# Minibinder mutations against a dinitrogenase iron-molybdenum cofactor biosynthesis protein

The target is the dinitrogenase iron-molybdenum cofactor biosynthesis protein from Methanohalobium.

Target sequence: MIIGITAKGKNLDEPLDPRFGRSQYIVLADSESMEFEVFENPGESAPGGAGIKAAQAIVDKDIDALITGNVGPNAFSVLSKANINVYTGASGTIRKAIDDFKAGLLDEPDAPTVKAHNGMNR

Starting binder sequence: SPLTPAEEREVERLLREEPPEVRAFLVELAPAAARGGEGGPLSAGELQEIFEVLMRSADRRARAELRRARQ

Predicted starting complex, target first:
């Protein structure tokens, strides 16, 4: 599967960036081969709406899952509408984040469940 | 590989309800972004860009599903 990861650098041994909207790079990795490519996050330089701009770019890359540290609710809504599974709370290197995902060690994304809010927040 | 005409008709059928569903989603997103979303309210142009991105995504998913069904 193709995984997107928010990144501080351009290779898998660089740190994951926990910020979704303002990360400098986004890594796209094939989870089976570990081949990857990198693009600059258009949200990083956006004057406003960084999270939504980053989400638009991610949706256009046609990925299966996104690994990041955190993501705002509006960006999460756009990603969820596009059927992209979001895994939050990842840390360490990009390689570690991919390995943790493959091992089932990251938090599953909240299902898009519409219900009265009562304190849950991501 | 290109889809057959029958597969193209199936994509059209699968996507028939997507534009109103995406528009309904954006009707809810716009006020949420205005109330406290980062970057403030979304302009009409920005909403149109999100609509187009989501429609491209839906089209790609429908086509991918048909290709998987060939197997």
């Amino acid at each position: 599967m193709i995984i997107g990861i928010t990144a501080k650098g351009k290779n898998l041994d660089e740190p994951l960036d926990p910020r979704f909207g303002r990360s400098q790079y986004i890594v796209l990795a094939d989870s089976e081969s570990m081949e990857f490519e990198v693009f600059e996050n258009p949200g990083e330089s956006a004057p406003g709406g960084a999270g939504i701009k980053a989400a638009q770019a991610i949706v256009d890359k046609d990925i299966d899952a996104l690994i990041t540290g955190n993501v705002g609710p509006n960006a999460f809504s756009v990603l969820s509408k596009a059927n992209i599974n979001v895994y939050t709370g990842a840390s360490g290197t990009i390689r570690k984040a991919i390995d943790d995902f493959k091992a089932g060690l990251l938090d599953e994304p909240d299902a898009p469940t519409v219900k009265a809010h009562n304190g849950m927040n991501r | 590989s290109p889809l057959t005409p029958a597969e193209e008709r199936e994509v059209e059928r699968l996507l028939r309800e997507e534009p109103p569903e995406v528009r309904a989603f954006l009707v809810e997103l716009a006020p949420a972004a205005a109330r406290g979303g980062e970057g403030g309210p979304l302009s009409a142009g920005e909403l149109q860009e999100i609509f187009e991105v989501l429609m491209r995504s839906a089209d790609r998913r429908a086509r991918a599903e048909l290709r998987r069904a060939r197997q």

All structures and binding effects described here are computed predictions, not experimental measurements.

## The binder's loop and flanking helices

If E38D and I50L are introduced into the starting binder, the first working design, the predicted result is a large impairment of binding. Before mutation, the binder's loop residue E38 grazes target G49, A50 and G51, while I50 in its second helix rests against target I52 and Q56. The mutant has no reliable bound structure, so neither mutation can be singled out, and the pair is dropped.

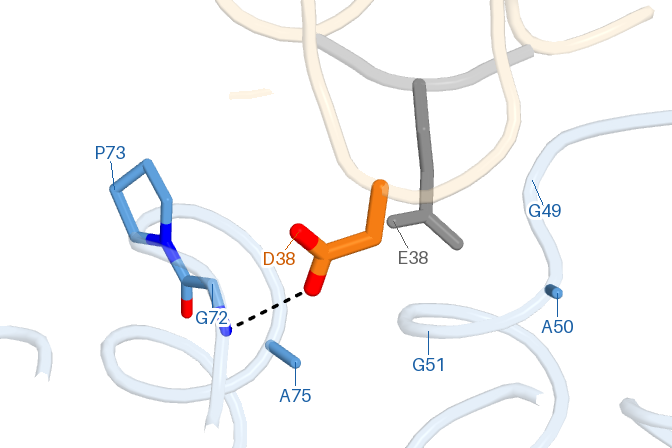
E38D near target G49, A50, G51, G72, P73 and A75, with the old side chain gray, the new one orange and target residues blue. Throughout, dashed lines are the polar contacts of just the one model drawn; some don't hold up in repeat predictions, and the text doesn't count them.

Predicted affinity is severely compromised by L29N with R60H. L29, in the binder's first helix, lies against target N74. R60, in the second, forms a salt bridge with target D62 and a hydrogen bond to the backbone of target V59. Asparagine is polar, and histidine is shorter than arginine and mostly uncharged, so either could weaken these contacts. The mutant cannot be placed dependably and is discarded.

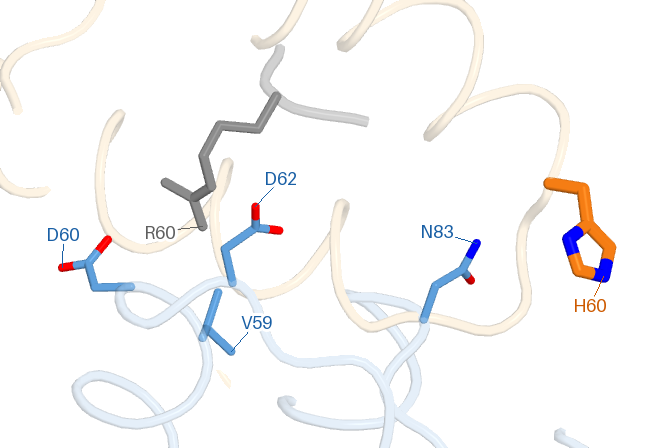
R60H laid onto the earlier design's pose, with target V59, D60, D62 and N83.

For the V22L and L42A mutant, the computed affinity holds about steady. In the binder's first helix, the larger L22 turns a glancing contact with target K81 into closer packing. In the loop, A42 gives up the hydrophobic contact of L42 with target I52. The gain and loss may cancel, or both may be minor. Neither mutation is carried forward.

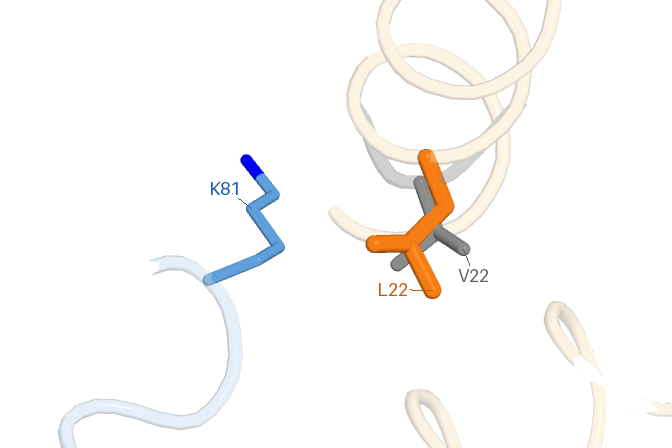
V22L beside target K81.

With L42F alone, binding is expected to be strongly impaired. The binder's L42 meets target I52, an aliphatic partner well suited to leucine, whereas the phenylalanine mutant has no trustworthy docked arrangement. Since alanine was tolerated here alongside V22L, the likelier problem is accommodating a rigid, bulky ring. L42 stays.

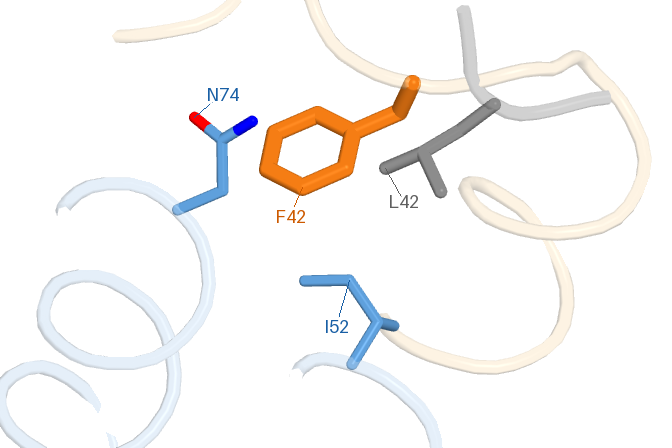
L42F with target I52 and N74.

Modelled affinity is heavily compromised for V22A with R61A. The binder's V22 only brushes target K81, but R61, in the second helix, lies along target A82 and N83 and hydrogen-bonds to the A82 backbone. Alanine can supply neither that reach nor that side-chain bond. R61A is the more obvious suspect, although the mutant's position is unresolved and the effects cannot be separated. Both are rejected.

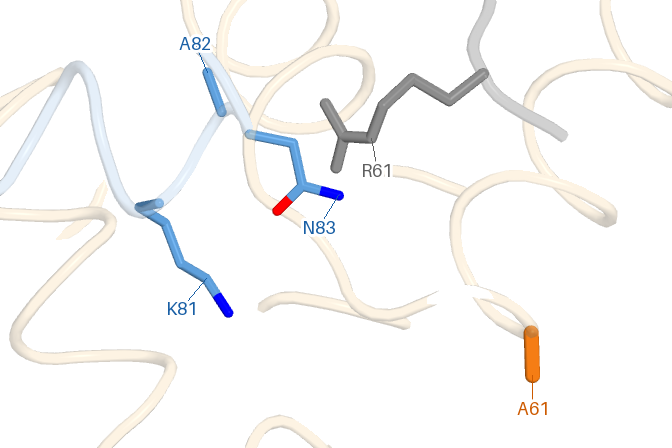
R61A laid onto the earlier design's pose, with target K81, A82 and N83.

## The second helix

For the I50L mutant, the predicted affinity improves. The binder's I50 contacts target I52 and Q56; L50 keeps Q56 and exchanges I52 for target V78. Leucine has the same size as isoleucine but branches farther from the backbone, which may fit it better between these target helices, and it is generally more favorable within a helix. This mutant becomes the working design.

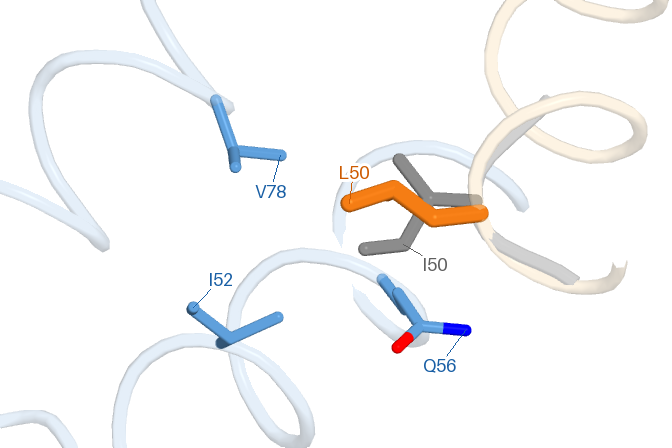
I50L among target I52, Q56 and V78.

If R61L is added, the predicted verdict is a major impairment. Leucine offers a hydrophobic surface but cannot reproduce the hydrogen bond from the binder's R61 to the backbone of target A82, and no credible complex emerges. As this mutation stands alone, it suggests that arginine's length or charged tip matters beside target A82 and N83. R61 is retained.

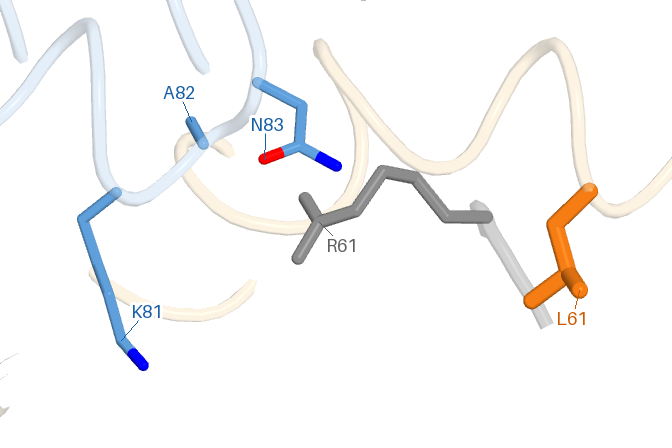
R61L laid onto the earlier design's pose, with target K81, A82 and N83.

## The loop and the first helix

Computed affinity is badly compromised for P31E with E38D. P31, in the binder's first helix, has no persistent target contact, while E38 in the working design forms a backbone-to-backbone hydrogen bond with target G49. The mutant's binding mode is uncertain. Either mutation could alter how the loop is presented, but the contacts do not establish a cause, and both are set aside.

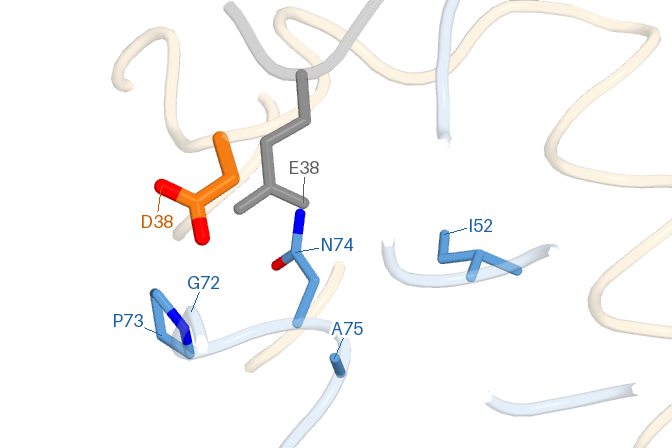
E38D with target I52, G72, P73, N74 and A75.

For the P19R and E38D mutant, the modelled affinity improves, and both mutations enter the working design. The backbone hydrogen bond of binder residue 38 shifts from target G49 to G51. D38 also nestles against target G72 and N74 and hydrogen-bonds to N74 itself and to the backbones of N74 and A75. A short carboxylate is well suited to the exposed backbone NH groups at the start of a helix, as here.

E38D cannot take the credit alone, however. The first mutant also carried D38 and L50, and differs from this one only in lacking P19R. Neither proline nor arginine at position 19, in the binder's first helix, holds a target contact, so the contacts leave this dependence unexplained.

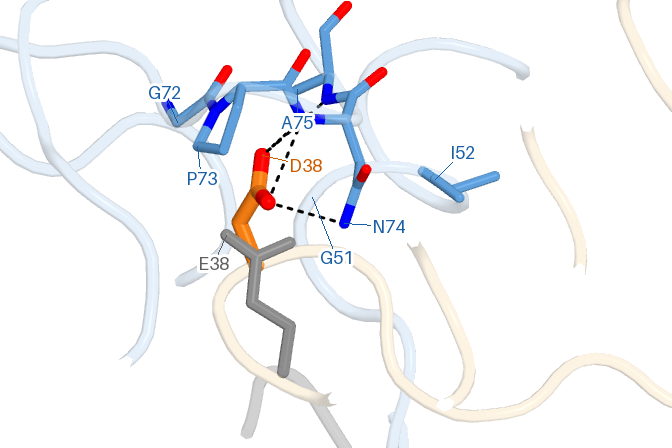
E38D with target G51, I52, G72, P73, N74 and A75.

## Side chains along both helices

If A32G and R61K are introduced, a large impairment is forecast. A32, in the binder's first helix, skims target N74, and R61 now lies against target A82 and N83 without its earlier hydrogen bond. Lysine preserves the charge but lacks arginine's flat guanidinium group, while glycine can loosen a helix. With no dependable complex to inspect, either may be responsible, and neither is kept.

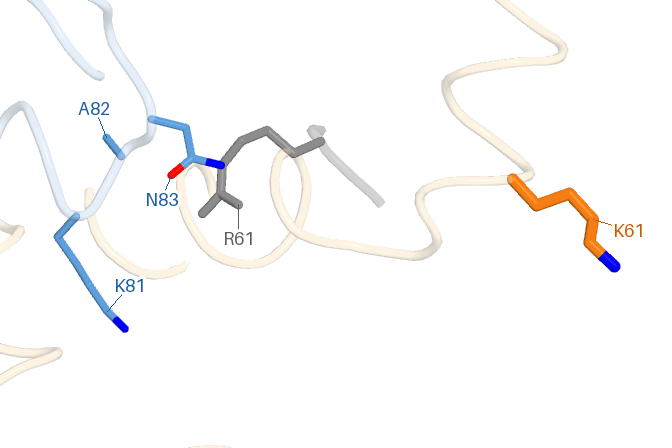
R61K laid onto the earlier design's pose, with target K81, A82 and N83.

Predicted affinity is greatly compromised for E18M with E49D. E18, in the binder's first helix, forms a salt bridge with target K81, and E49, in the second, leans on and hydrogen-bonds to target Q56. Methionine removes the first charge, and aspartate may be too short for the second contact. These remain inferences because the mutant is not reliably positioned. Both glutamates stay.

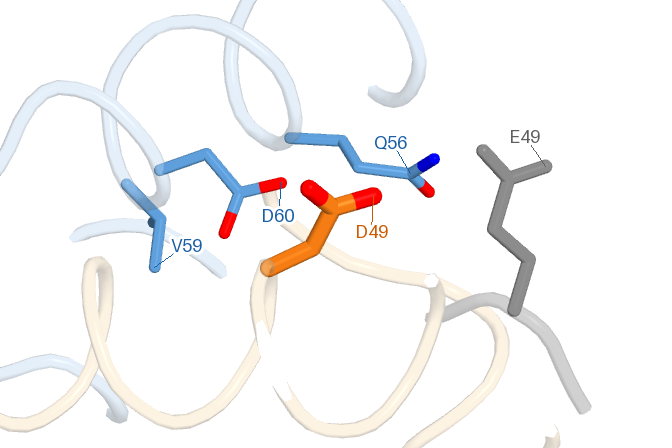
E49D laid onto the earlier design's pose, with target Q56, V59 and D60.

For the L42F and E49R mutant, the expected affinity declines steeply, and no convincing bound structure is found. The mutations replace the binder's leucine against target I52 and reverse the charge of its hydrogen-bonding partner for target Q56. L42F was already damaging by itself in the starting binder, so this result says little about E49R. The working design is unchanged.

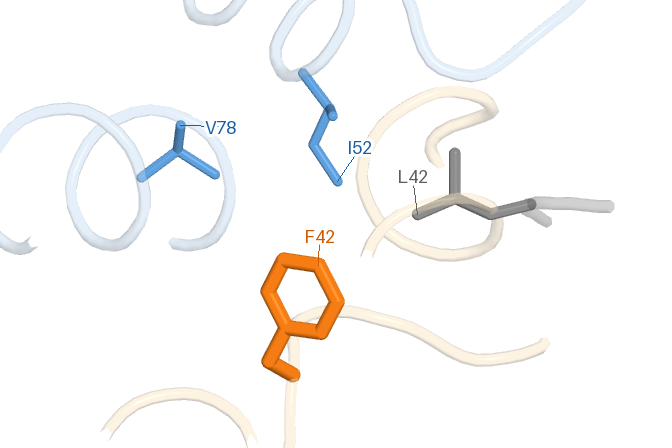
L42F laid onto the earlier design's pose, with target I52 and V78.

With E18H and V22E, binding is predicted to be much impaired. The salt bridge to target K81 moves along the binder's first helix: H18 loses steady contact, and E22 takes over where valine had been only a marginal neighbor. Elsewhere, binder D38 loses its packing against target N74. A salt bridge from a different position may shift the binder and disturb the loop. The pair is not adopted.

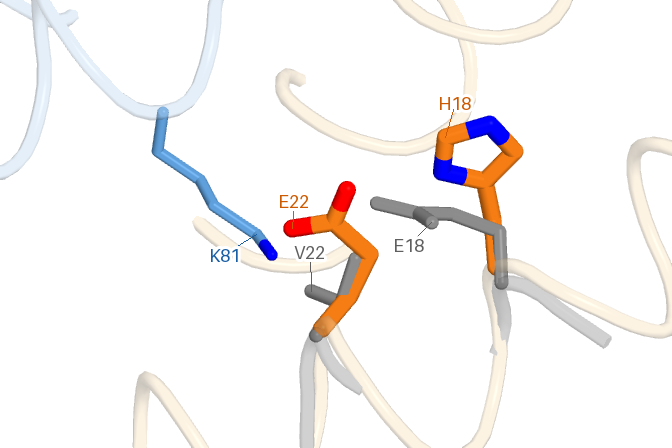
V22E and E18H beside target K81.

Modelled affinity is sharply compromised for L29F with A32I. The binder's L29 contacts target I52 and N74, whereas F29 turns to target S77 and V78; I32, like alanine, merely grazes target N74. Binder F25 loses its contact with target V78, D38 its backbone hydrogen bond with target G51, and E49 its hydrogen bond to target Q56. The added bulk appears to unsettle the wider interface, and both mutations are dropped.

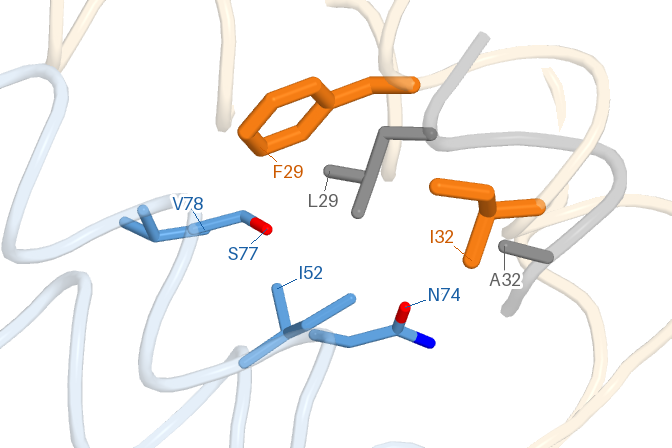
L29F and A32I with target I52, N74, S77 and V78.

## The loop and nearby helical positions

For the G37P mutant, the computed affinity is essentially steady. G37, in the binder's loop, has no lasting target contact, while P37 settles against target P73. The ring adds nonpolar contact but also restricts the backbone next to binder D38, which might offset any benefit. The working design keeps G37.

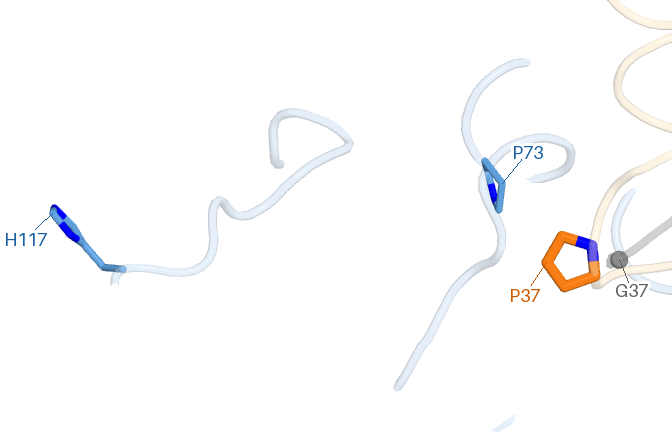
G37P with target P73 and H117.

If E46D is introduced, the predicted verdict is little or no change. E46, in the binder's second helix, both lies along target K53 and forms a salt bridge with it. The shorter D46 keeps the salt bridge but loses the packing, suggesting that the charge pairing matters more. E46 is retained.

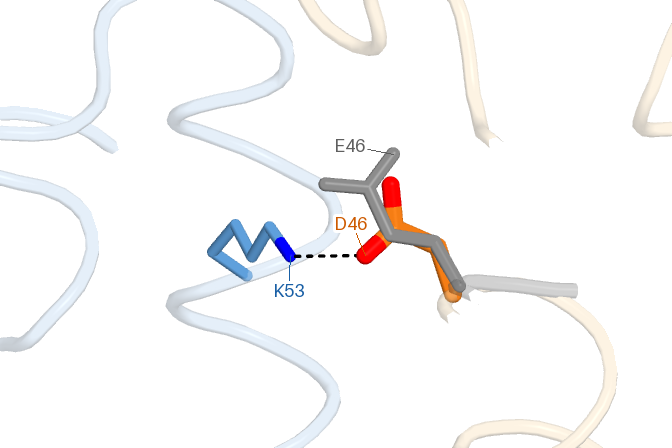
E46D beside target K53.

Expected affinity is severely compromised for E46Y. Tyrosine removes the binder's negative charge opposite target K53 and adds a large ring, and the mutant has no well-defined placement. Given the tolerance for aspartate, loss of the salt bridge is a plausible cause, although crowding could also contribute. The mutation is rejected.

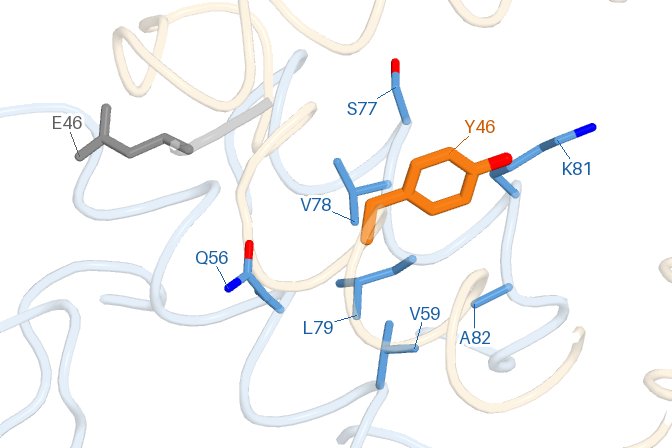
E46Y laid onto the earlier design's pose, with target Q56, V59, S77, V78, L79, K81 and A82.

For the A32G mutant, the predicted affinity falls sharply, with no reliable complex. The slight contact of binder A32 with target N74 hardly explains so large an effect; glycine may instead destabilize the first helix ahead of the loop. A32G could therefore account for the earlier result with R61K, leaving the effect of lysine unknown. A32 stays.

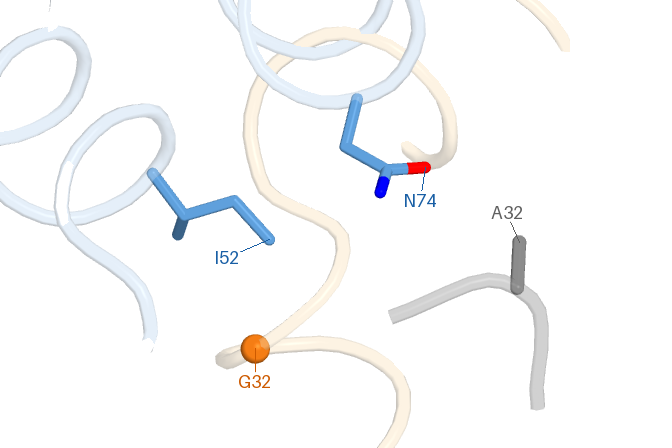
A32G laid onto the earlier design's pose, with target I52 and N74.

## The whole interface

The best design carries P19R, E38D and I50L. Its interface is modelled with confidence, and it is predicted to bind far better than the starting binder.

Final binder sequence: SPLTPAEEREVERLLREERPEVRAFLVELAPAAARGGDGGPLSAGELQELFEVLMRSADRRARAELRRARQ

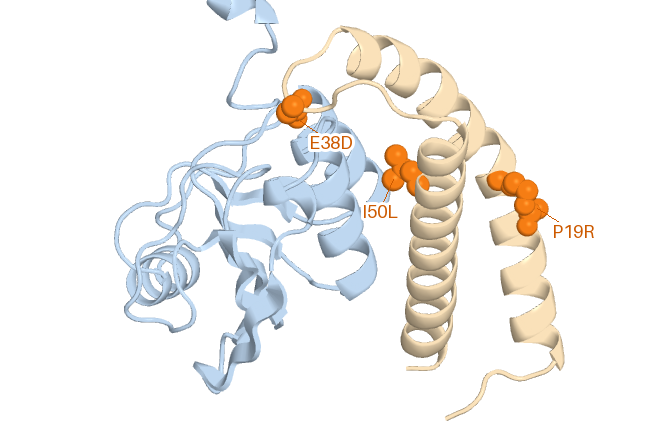
The final complex, with the target pale blue, the binder pale orange and the side chains that differ from the start as orange spheres.

The predictions favor a hydrophobic center built from binder F25, L29, L42, L50, V53 and L54, covering target I52, Q56, V59, N74, S77, V78 and K81. Leucine is preferred to isoleucine at binder position 50. In the binder's loop, they favor D38 against the target backbone at G51, N74 and A75, though this benefit appears only in the company of R19.

Around that center, the favored design matches the target's polar groups. Binder E18 pairs with target K81, glutamate or aspartate at position 46 with target K53, and E49 with target Q56. Binder R56 and R60 meet target D60 and D62, and R61 lies along target A82 and N83. Of these, only positions 46 and 61 are tested by single mutations.

The predictions argue against phenylalanine at binder position 42, tyrosine at 46, leucine at 61 and glycine at 32. Paired mutations also caution against enlarging positions 29 and 32 together or moving the acid from 18 to 22. A new contact does not by itself raise predicted affinity, and the favored side chains are those that fit while preserving the loop's hydrogen bonds and the surrounding charge pairs.